# Nanobody edits at a loop-rich site on an mRNA interferase

A tyrosine marks this site on the target, a bacterial mRNA interferase. It sits in a loop that runs from polar residues into a proline and a leucine, with strand residues and a helix nearby. The binder is a nanobody of 119 residues.

Target sequence: MFKRGSVYLAKTRPVLIIQTDLLNATQHTTVTILPLTTQLIDNSYPLRYRLKKREKLQQTSEILCDQIRTIDINRLATQAIATLTQQELYEVEEQVKILLDFS

Starting nanobody: QVQLQESGGGLVQSGGSLRLSCAASRNTSSLAIMGWYRQAPGNQRELVASIFLASYTRYVDSVKGRFTISRDIAENTVYLQMNSLNPEDTAVYYCKGIEFSRPDGTEYWGKGTQVTVSS

The predicted pose of the binder on its target:
């Protein structure tokens, strides 16, 4: 099962799944993601969230919080390469809310 | 191409106030994030404050409640109001702007303005 808050390799770059696990536990064929980049820009809040290297994510990366996309699950490797902590995911979510103008 | 120019630095006594300005000298291209950084002798350059557009600000803990970043987007100018200054605030202050493109961005830096706080 694909997991909200986990990073997966996609065909062009790593991506963070932000879609609810309620959908991920179904046969839903698409997933909502944020892409990652290794082209770091210091202090780019709220557009980016810096994620330190960990697990199989071998380079410190930035999550592009304004680049929300829906992709076909067939574009994802089946195993996550890294997982955000609950606090890290909360911070990413708050940045997405700012960028979408949600309160 | 954007050039950033700081102004408003100078010498001030402890407890005093200064207001820094940073204006683009040319080209009005959008800079989604702007900020103020400072560097004291022997130290690394550190973030002081940043602002996304004209809202959503961040501050280093040592300046919270004393400094306020603000921005006039129409004039492409960012300000730093510095109150209750102390000698530890003495540094060269730099303006930074970030222009974003996917997935990268371009950082623009001003040349800096000296702020000196005497005891």
């Amino acid at each position: 099962m694909f997991k909200r808050g986990s990073v997966y390799l996609a065909k062009t770059r790593p991506v963070l799944i932000i879609q609810t696990d309620l959908l991920n536990a179904t046969q839903h064929t698409t997933v909502t993601i944020l892409p990652l980049t290794t082209q770091l820009i210091d202090n780019s809040y709220p557009l980016r969230y810096r994620l330190k290297k960990r697990e199989k994510l071998q380079q410190t990366s930035e999550i592009l919080c304004d680049q929300i996309r829906t992709i076909d699950i067939n574009r994802l490797a089946t195993q996550a390469i890294a997982t955000l902590t609950q606090q890290e995911l909360y911070e990413v979510e708050e940045q997405v809310k700012i960028l979408l103008d949600f309160s | 191409q954007v050039q950033l120019q700081e102004s408003g630095g100078g010498l001030v006594q402890s407890g005093g106030s200064l207001r820094l300005s940073c204006a683009a000298s040319r080209n009005t291209s959008s800079l989604a994030i702007m900020g103020w950084y400072r560097q004291a002798p022997g130290n690394q350059r550190e973030l002081v404050a940043s602002i996304f557009l004209a809202s959503y600000t961040r501050y280093v803990d040592s300046v919270k409640g004393r400094f306020t970043i603000s921005r006039d987007i129409a004039e492409n100018t960012v300000y730093l109001q510095m109150n209750s200054l102390n000698p530890e605030d003495t540094a060269v202050y730099y303006c930074k702007g970030i222009e974003f493109s996917r997935p990268d961005g371009t950082e623009y830096w001003g040349k800096g303005t000296q702020v000196t706080v005497s005891s």

Every structure and binding effect described here is computed, not measured. Residues are numbered sequentially along each chain, not by an antibody scheme. Each trial edits the parent sequence, meaning the best design so far, and is compared with it.

## Arginine 102 to glycine

The binder's Arg102, in CDR3, has no steady contact with the target. With glycine there, the binder is predicted to be tighter, and the edit is carried forward. Gly102 only grazes target Arg48 and Gln67, so the benefit may come from removing an unpartnered positive charge near the target's arginines.

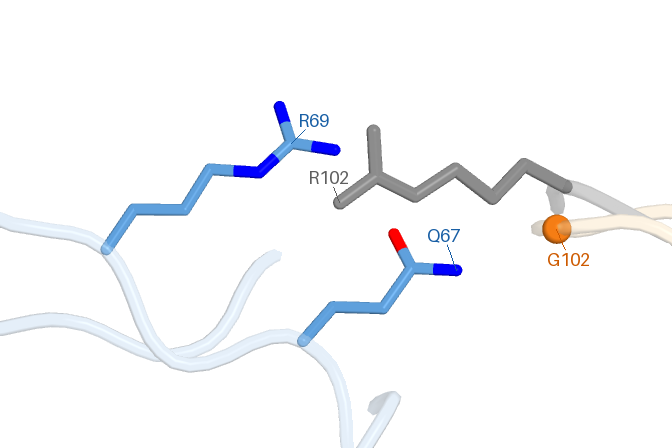
Arginine 102 to glycine beside target Gln67 and Arg69, with the old side chain gray, the new one orange and target residues blue. In every panel, a dashed line is a polar contact in that particular model; a bond that most other predictions lack is treated as absent in the text.

## Tyrosine 56 to isoleucine

In CDR2, Tyr56 rests against Ile98 of the target's helix. In silico, the isoleucine variant's affinity is on par with the parent sequence, which stays. Ile56 merely brushes target Tyr45 and Ile98, suggesting that the ring's contact contributes little.

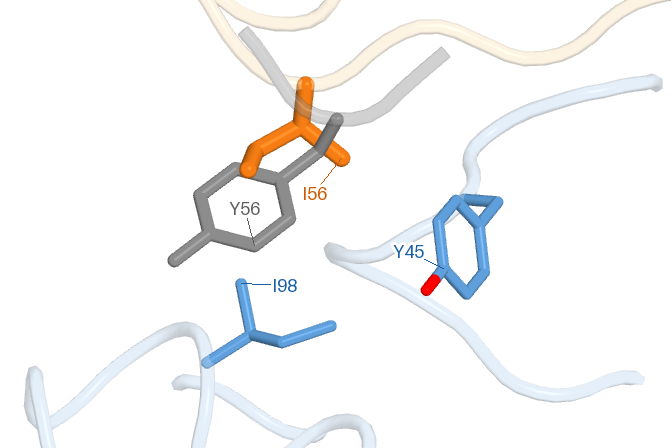
Tyrosine 56 to isoleucine, with target Tyr45 and Ile98.

## Phenylalanine 52 to leucine

Phe52, also in CDR2, lies against target Pro46, Leu47 and Leu99. Under leucine, the modelled interface becomes weaker, and the edit is dropped. Leu52 keeps the loop contacts but misses Leu99. The smaller side chain probably cannot span the hydrophobic surface from loop to helix.

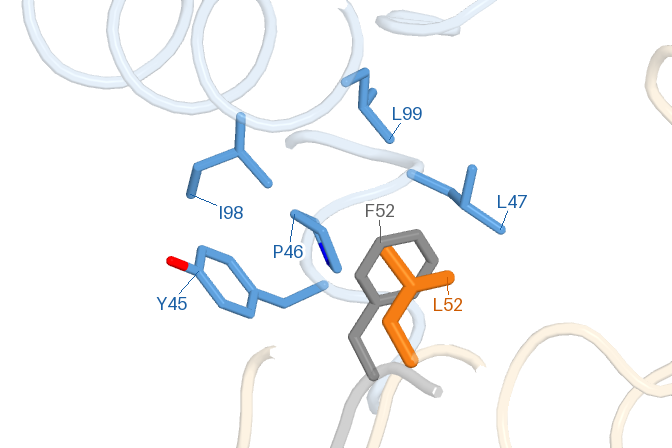
Phenylalanine 52 to leucine, with target Pro46, Leu47 and Leu99.

## Phenylalanine 52 to threonine and aspartate 104 to glutamate

Phe52 covers that hydrophobic surface, while Asp104 in CDR3 skims target Gln39, Ile41 and Arg48. When threonine and glutamate replace them, predicted affinity falls sharply, and neither is kept. The variant cannot be placed reliably on the target, so its contacts are unknown. Losing the ring is a plausible cause, but the edits are not separated.

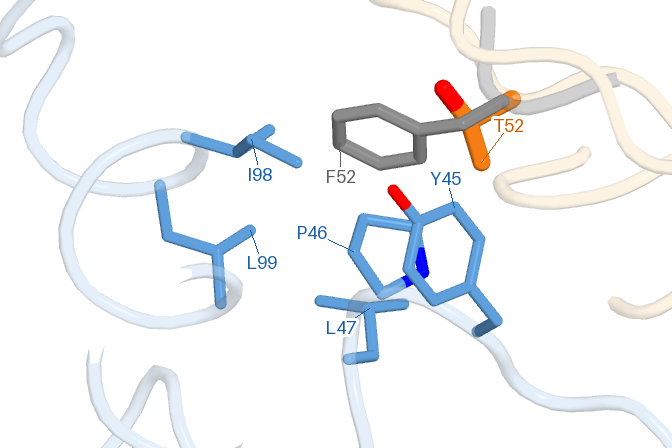
Phenylalanine 52 to threonine, with the variant laid onto the earlier design's pose beside target Pro46, Leu47 and Leu99.

## Alanine 54 to valine

Ala54 in CDR2 makes no lasting target contact. The valine variant is predicted to bind about as well as the parent sequence and is not retained. Val54 does not engage the target either, so its extra hydrophobic surface seems to go unused.

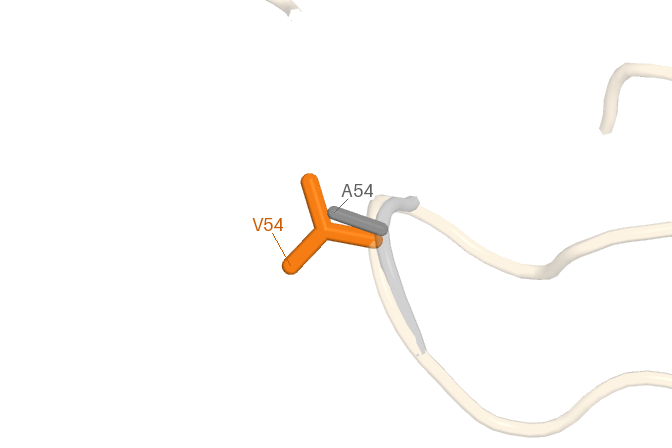
Alanine 54 to valine, with no target residue near enough to draw.

## Isoleucine 33 to threonine and lysine 96 to arginine

Ile33 in CDR1 packs against target Ser44 and Leu47, and Lys96 in CDR3 lightly touches target Asp42. With threonine and arginine in their places, computed affinity declines, and the pair is dropped. Arg96 hydrogen-bonds to the Asp42 backbone, while Thr33 only grazes target Asn43 and Tyr45. A polar residue may suit position 33 poorly, though either edit could be responsible.

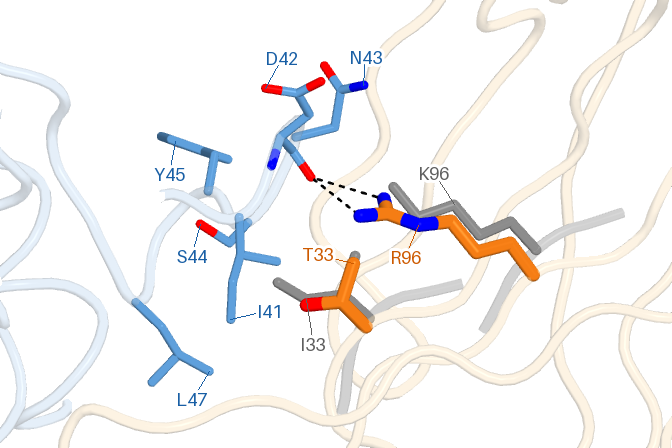
Isoleucine 33 to threonine and lysine 96 to arginine, with target Asp42, Asn43, Ser44, Tyr45 and Leu47.

## Glycine 102 to asparagine

Gly102 sits at the fringe of target Arg48 and Gln67. Under asparagine, the predicted interface is neither stronger nor weaker, so glycine stays. Asn102 finds no steady partner. This suggests that the earlier gain came from losing arginine more than from glycine's flexibility.

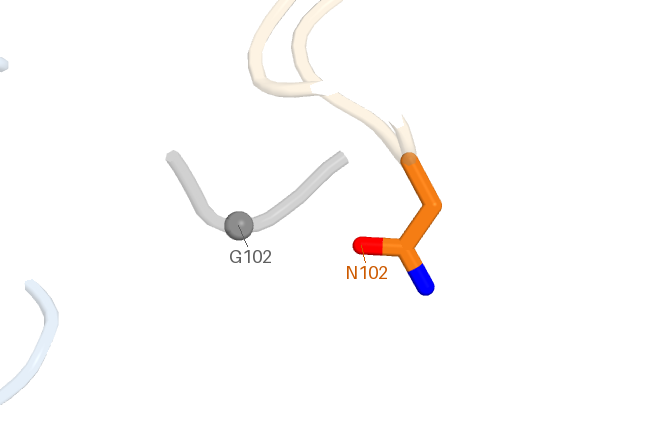
Glycine 102 to asparagine, with the old binder laid onto the new pose and no target residue within drawing range.

## Phenylalanine 52 to tyrosine

Phe52 bridges target Pro46 and Leu47 to the helix at Leu99. When tyrosine takes its place, predicted affinity holds, and the parent sequence stands. Tyr52 contacts target Pro46, Ile98 and Leu99. Either ring reaches the helix, which may explain why tyrosine serves where leucine falls short.

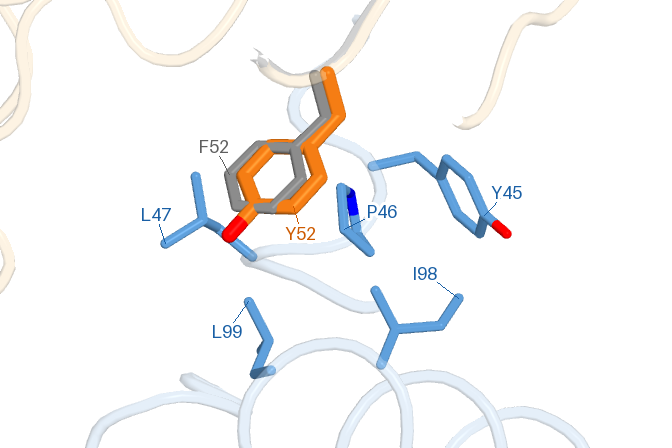
Phenylalanine 52 to tyrosine, with target Pro46, Leu47, Ile98 and Leu99.

## Isoleucine 33 to valine and proline 103 to phenylalanine

Ile33 leans on target Ser44 and Leu47, and Pro103 in CDR3 makes a backbone hydrogen bond to target Arg48. The double variant is predicted to bind more tightly, and both edits are carried forward. Phe103 keeps that bond and settles against target Arg13, Pro35, Leu64 and Gln67, while Val33 touches the loop only lightly. The newly covered surface is the likelier source of the gain, although neither edit is tested alone.

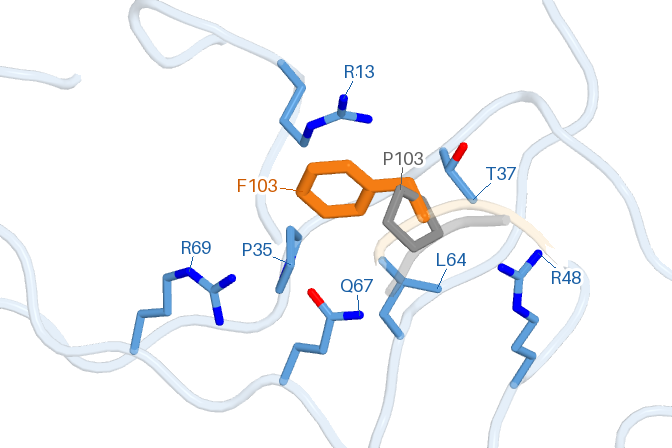
Proline 103 to phenylalanine, with target Arg13, Pro35, Arg48, Leu64 and Gln67.

## Phenylalanine 100 to aspartate and phenylalanine 103 to tryptophan

Phe100 in CDR3 packs against target Ile41, Ser44 and Leu47, and Phe103 occupies its new patch. In silico, affinity declines steeply with aspartate and tryptophan, and both are discarded. Asp100 lies near target Asp66, where like charges would repel. Trp103 meets target Arg13, Pro35 and Arg69 but lacks the Leu64 and Gln67 contacts and the bond to Arg48. Both changes may contribute.

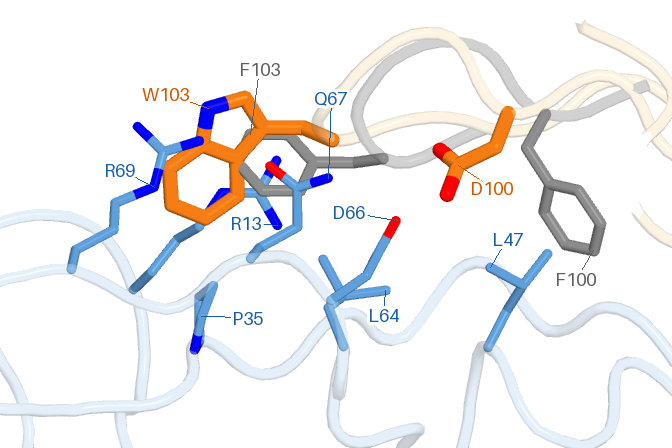
Phenylalanine 100 to aspartate and phenylalanine 103 to tryptophan, with target Arg13, Pro35, Leu47, Asp66 and Arg69.

## Glycine 105 to tryptophan

Gly105 in CDR3 just reaches target Ile41. Under tryptophan, the modelled interface is about as strong as before, and the edit is not kept. Trp105 spreads over target Gln39, Leu40, Ile41 and Arg48, but the binder loses hydrogen bonds from Lys96 and Gly102, along with Phe100's contact with Ile41. Gains and losses appear to cancel.

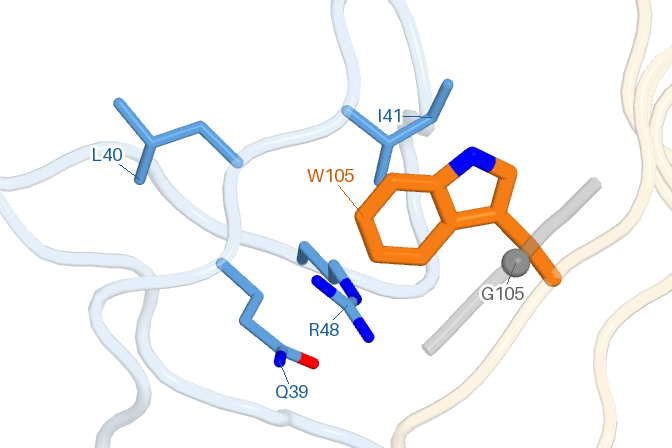
Glycine 105 to tryptophan, with target Gln39, Leu40, Ile41 and Arg48.

## Phenylalanine 100 to glycine

Phe100 lies along the target loop at Ile41, Ser44 and Leu47. When glycine replaces it, predicted affinity falls a long way, so phenylalanine stays. Gly100 scarcely reaches target Leu47, and the binder's Phe52 loses its hold on that residue too. This lone edit suggests that the ring anchors the interface, and that its loss could explain much of the aspartate variant's decline.

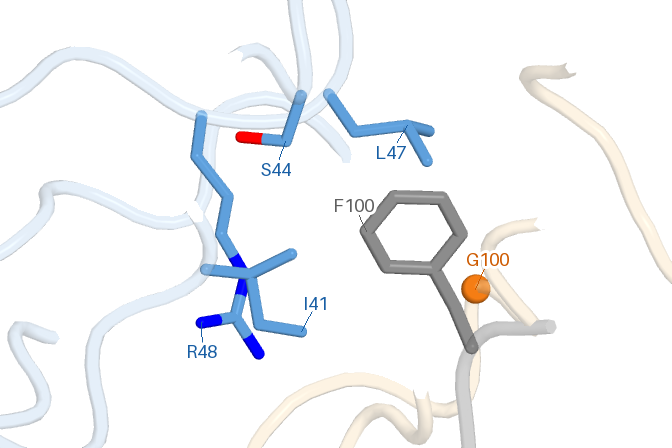
Phenylalanine 100 to glycine, with target Ile41, Ser44 and Leu47.

## Isoleucine 98 to valine

The binder's Ile98, in CDR3, packs against target Ile41. The valine variant is predicted to be looser and is set aside. Val98 touches the same residue, so the contacts do not explain the decline, though a shorter side chain may fit less snugly.

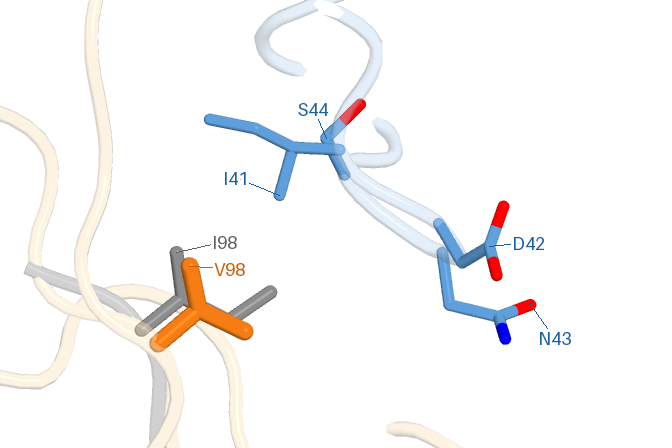
Binder isoleucine 98 to valine, with target Ile41 and Ser44.

## Glutamate 107 to lysine

Glu107 in CDR3 grazes target Ile41 and Asp42. Computed affinity declines with lysine, and glutamate remains. Lys107 forms no salt bridge with Asp42, while binder Lys96 loses its bond to that residue's backbone and Phe103 leaves target Pro35. The charge reversal may unsettle CDR3, perhaps by repelling Lys96.

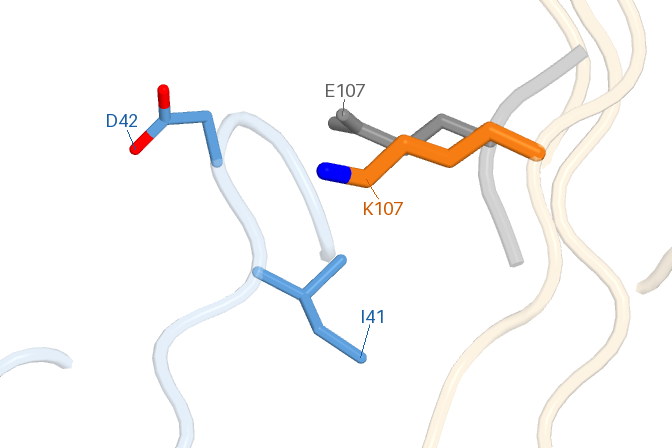
Glutamate 107 to lysine, with target Ile41 and Asp42.

## Glycine 105 to alanine

Gly105 offers target Ile41 only a glancing contact. Under alanine, the predicted interface becomes stronger, and the edit joins the parent sequence. Ala105 packs against Ile41, and its backbone hydrogen-bonds to target Gln39. Binder Phe100 gives up Ile41, but Glu107 gains it and Phe103 reaches target Arg69. A methyl group seems to add packing without the lost hydrogen bonds that accompany tryptophan.

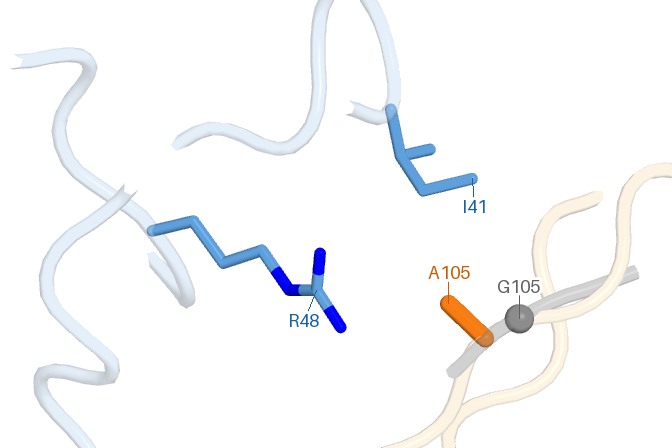
Glycine 105 to alanine, with target Ile41 and Arg48.

## Valine 33 to tyrosine and aspartate 104 to tyrosine

Val33 skims target Asn43, Ser44, Tyr45 and Leu47, and Asp104 skims target Gln39 and Arg48. When both become tyrosine, predicted affinity drops sharply, and the pair is rejected. Tyr33 presses on Asn43, while Tyr104 makes only faint contacts. The binder's hydrogen bonds from Tyr37 to Asn43 and from Lys96 to target Asp42 disappear. Crowding at position 33 is a reasonable but unisolated explanation.

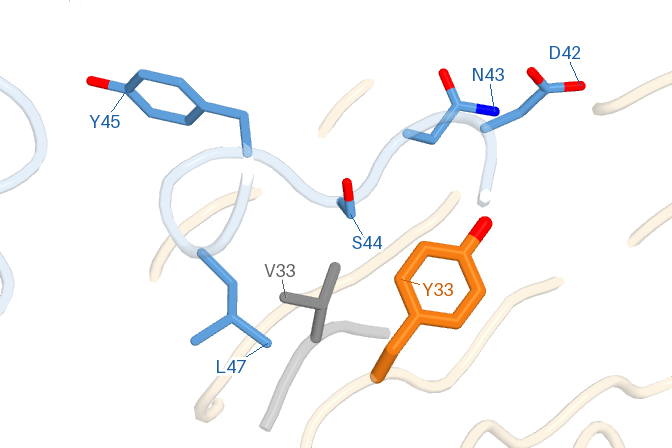
Valine 33 to tyrosine, with target Asp42, Asn43, Ser44, Tyr45 and Leu47.

## Aspartate 104 to tryptophan

Asp104 lies at the edge of target Gln39 and Arg48. The tryptophan variant is predicted to match the parent sequence and is not adopted. Trp104 rests on Gln39 to no evident benefit. Tolerance of so different a residue hints that the partner edits, at positions 52 and 33, drive the earlier losses involving position 104.

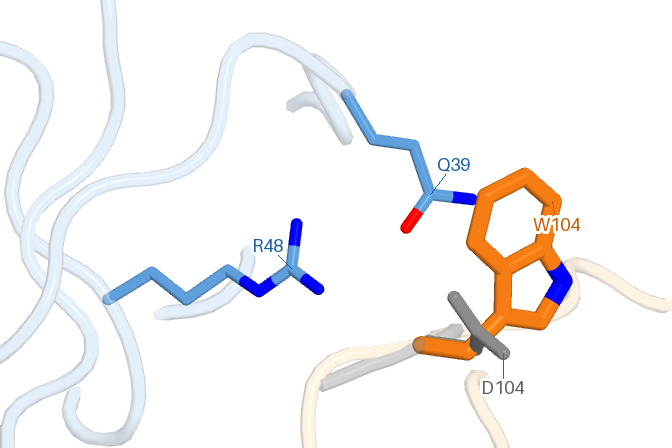
Aspartate 104 to tryptophan, with target Gln39 and Arg48.

## Valine 33 to isoleucine and phenylalanine 103 to tryptophan

Val33 lightly touches the target loop, and Phe103 nestles among target Arg13, Pro35, Leu64, Gln67 and Arg69. In silico, the double variant's affinity declines, and neither edit is kept. Ile33 regains target Ser44 and Leu47, and Trp103 keeps its neighbours while adding a hydrogen bond to Gln67. Only the packing of binder Ile98 on Ser44 is lost. These contacts do not clearly explain the result or single out either edit.

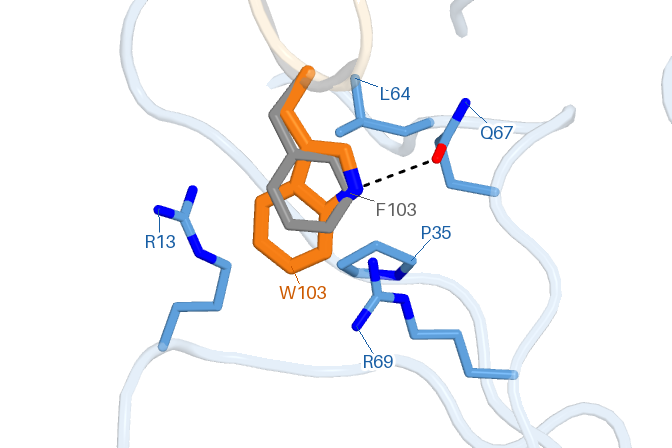
Phenylalanine 103 to tryptophan, with target Arg13, Pro35, Leu64, Gln67 and Arg69.

## Phenylalanine 103 to glutamate

The Phe103 ring fills a patch that includes target Arg13 and Arg69. Under glutamate, the modelled interface becomes weaker, so phenylalanine stays. Glu103 forms a salt bridge with Arg13 and keeps target Leu64 and the backbone bond to Arg48. It loses target Pro35, Gln67 and Arg69, however, and binder Ala105 loses its bond to Gln39. The charge pair apparently cannot replace the ring's broad packing.

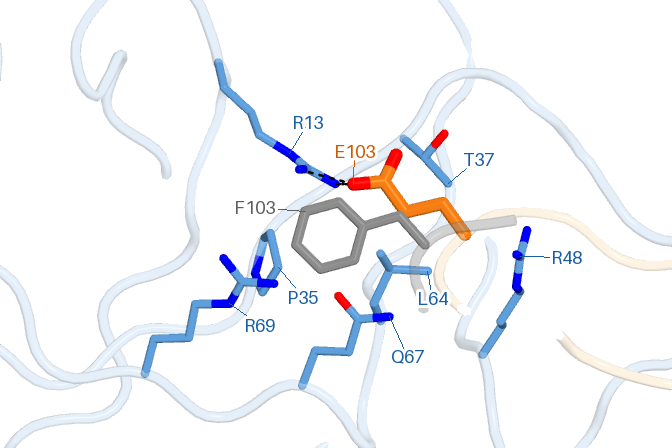
Phenylalanine 103 to glutamate, with target Arg13, Pro35, Arg48, Leu64 and Arg69.

## The resulting design

The best design carries isoleucine 33 to valine, arginine 102 to glycine, proline 103 to phenylalanine and glycine 105 to alanine. It is predicted to bind far better than the starting nanobody, with moderate confidence in the modelled interface.

Final nanobody: QVQLQESGGGLVQSGGSLRLSCAASRNTSSLAVMGWYRQAPGNQRELVASIFLASYTRYVDSVKGRFTISRDIAENTVYLQMNSLNPEDTAVYYCKGIEFSGFDATEYWGKGTQVTVSS

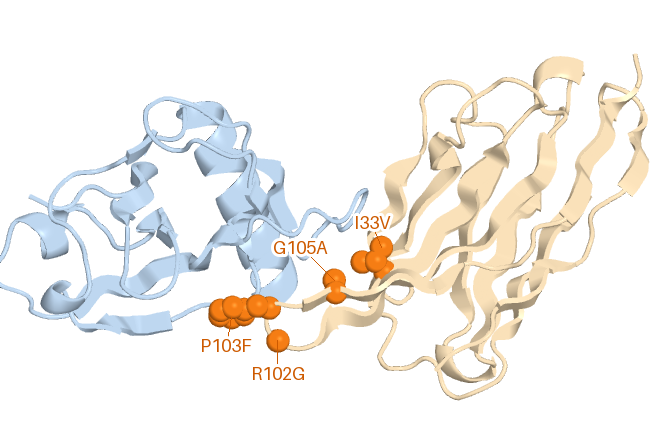
The whole final complex, with the target pale blue, the binder pale orange and the changed side chains as orange spheres.

## What this target wants from a binder

The predictions favor aromatic rings at three binder positions: phenylalanine or tyrosine at 52, spanning target Pro46 and the helix; phenylalanine at 100, against target Ser44 and Leu47; and phenylalanine at 103, between target Arg13, Pro35 and Leu64. Beside target Ile41, they favor isoleucine at binder position 98, alanine at 105 and glutamate over lysine at 107. Position 102 does well with glycine or asparagine, and 54, 56 and 104 tolerate the single edits tried.

They disfavor shrinking the side chains at 52, 98 or 100, placing an acid at 100 or 103, and leaving arginine at 102. Less certainly, they disfavor polar or bulky residues at 33 and tryptophan at 103. Added contacts appear most useful when they preserve the binder's hydrogen bonds to target Asp42, Asn43, Arg48 and Gln67.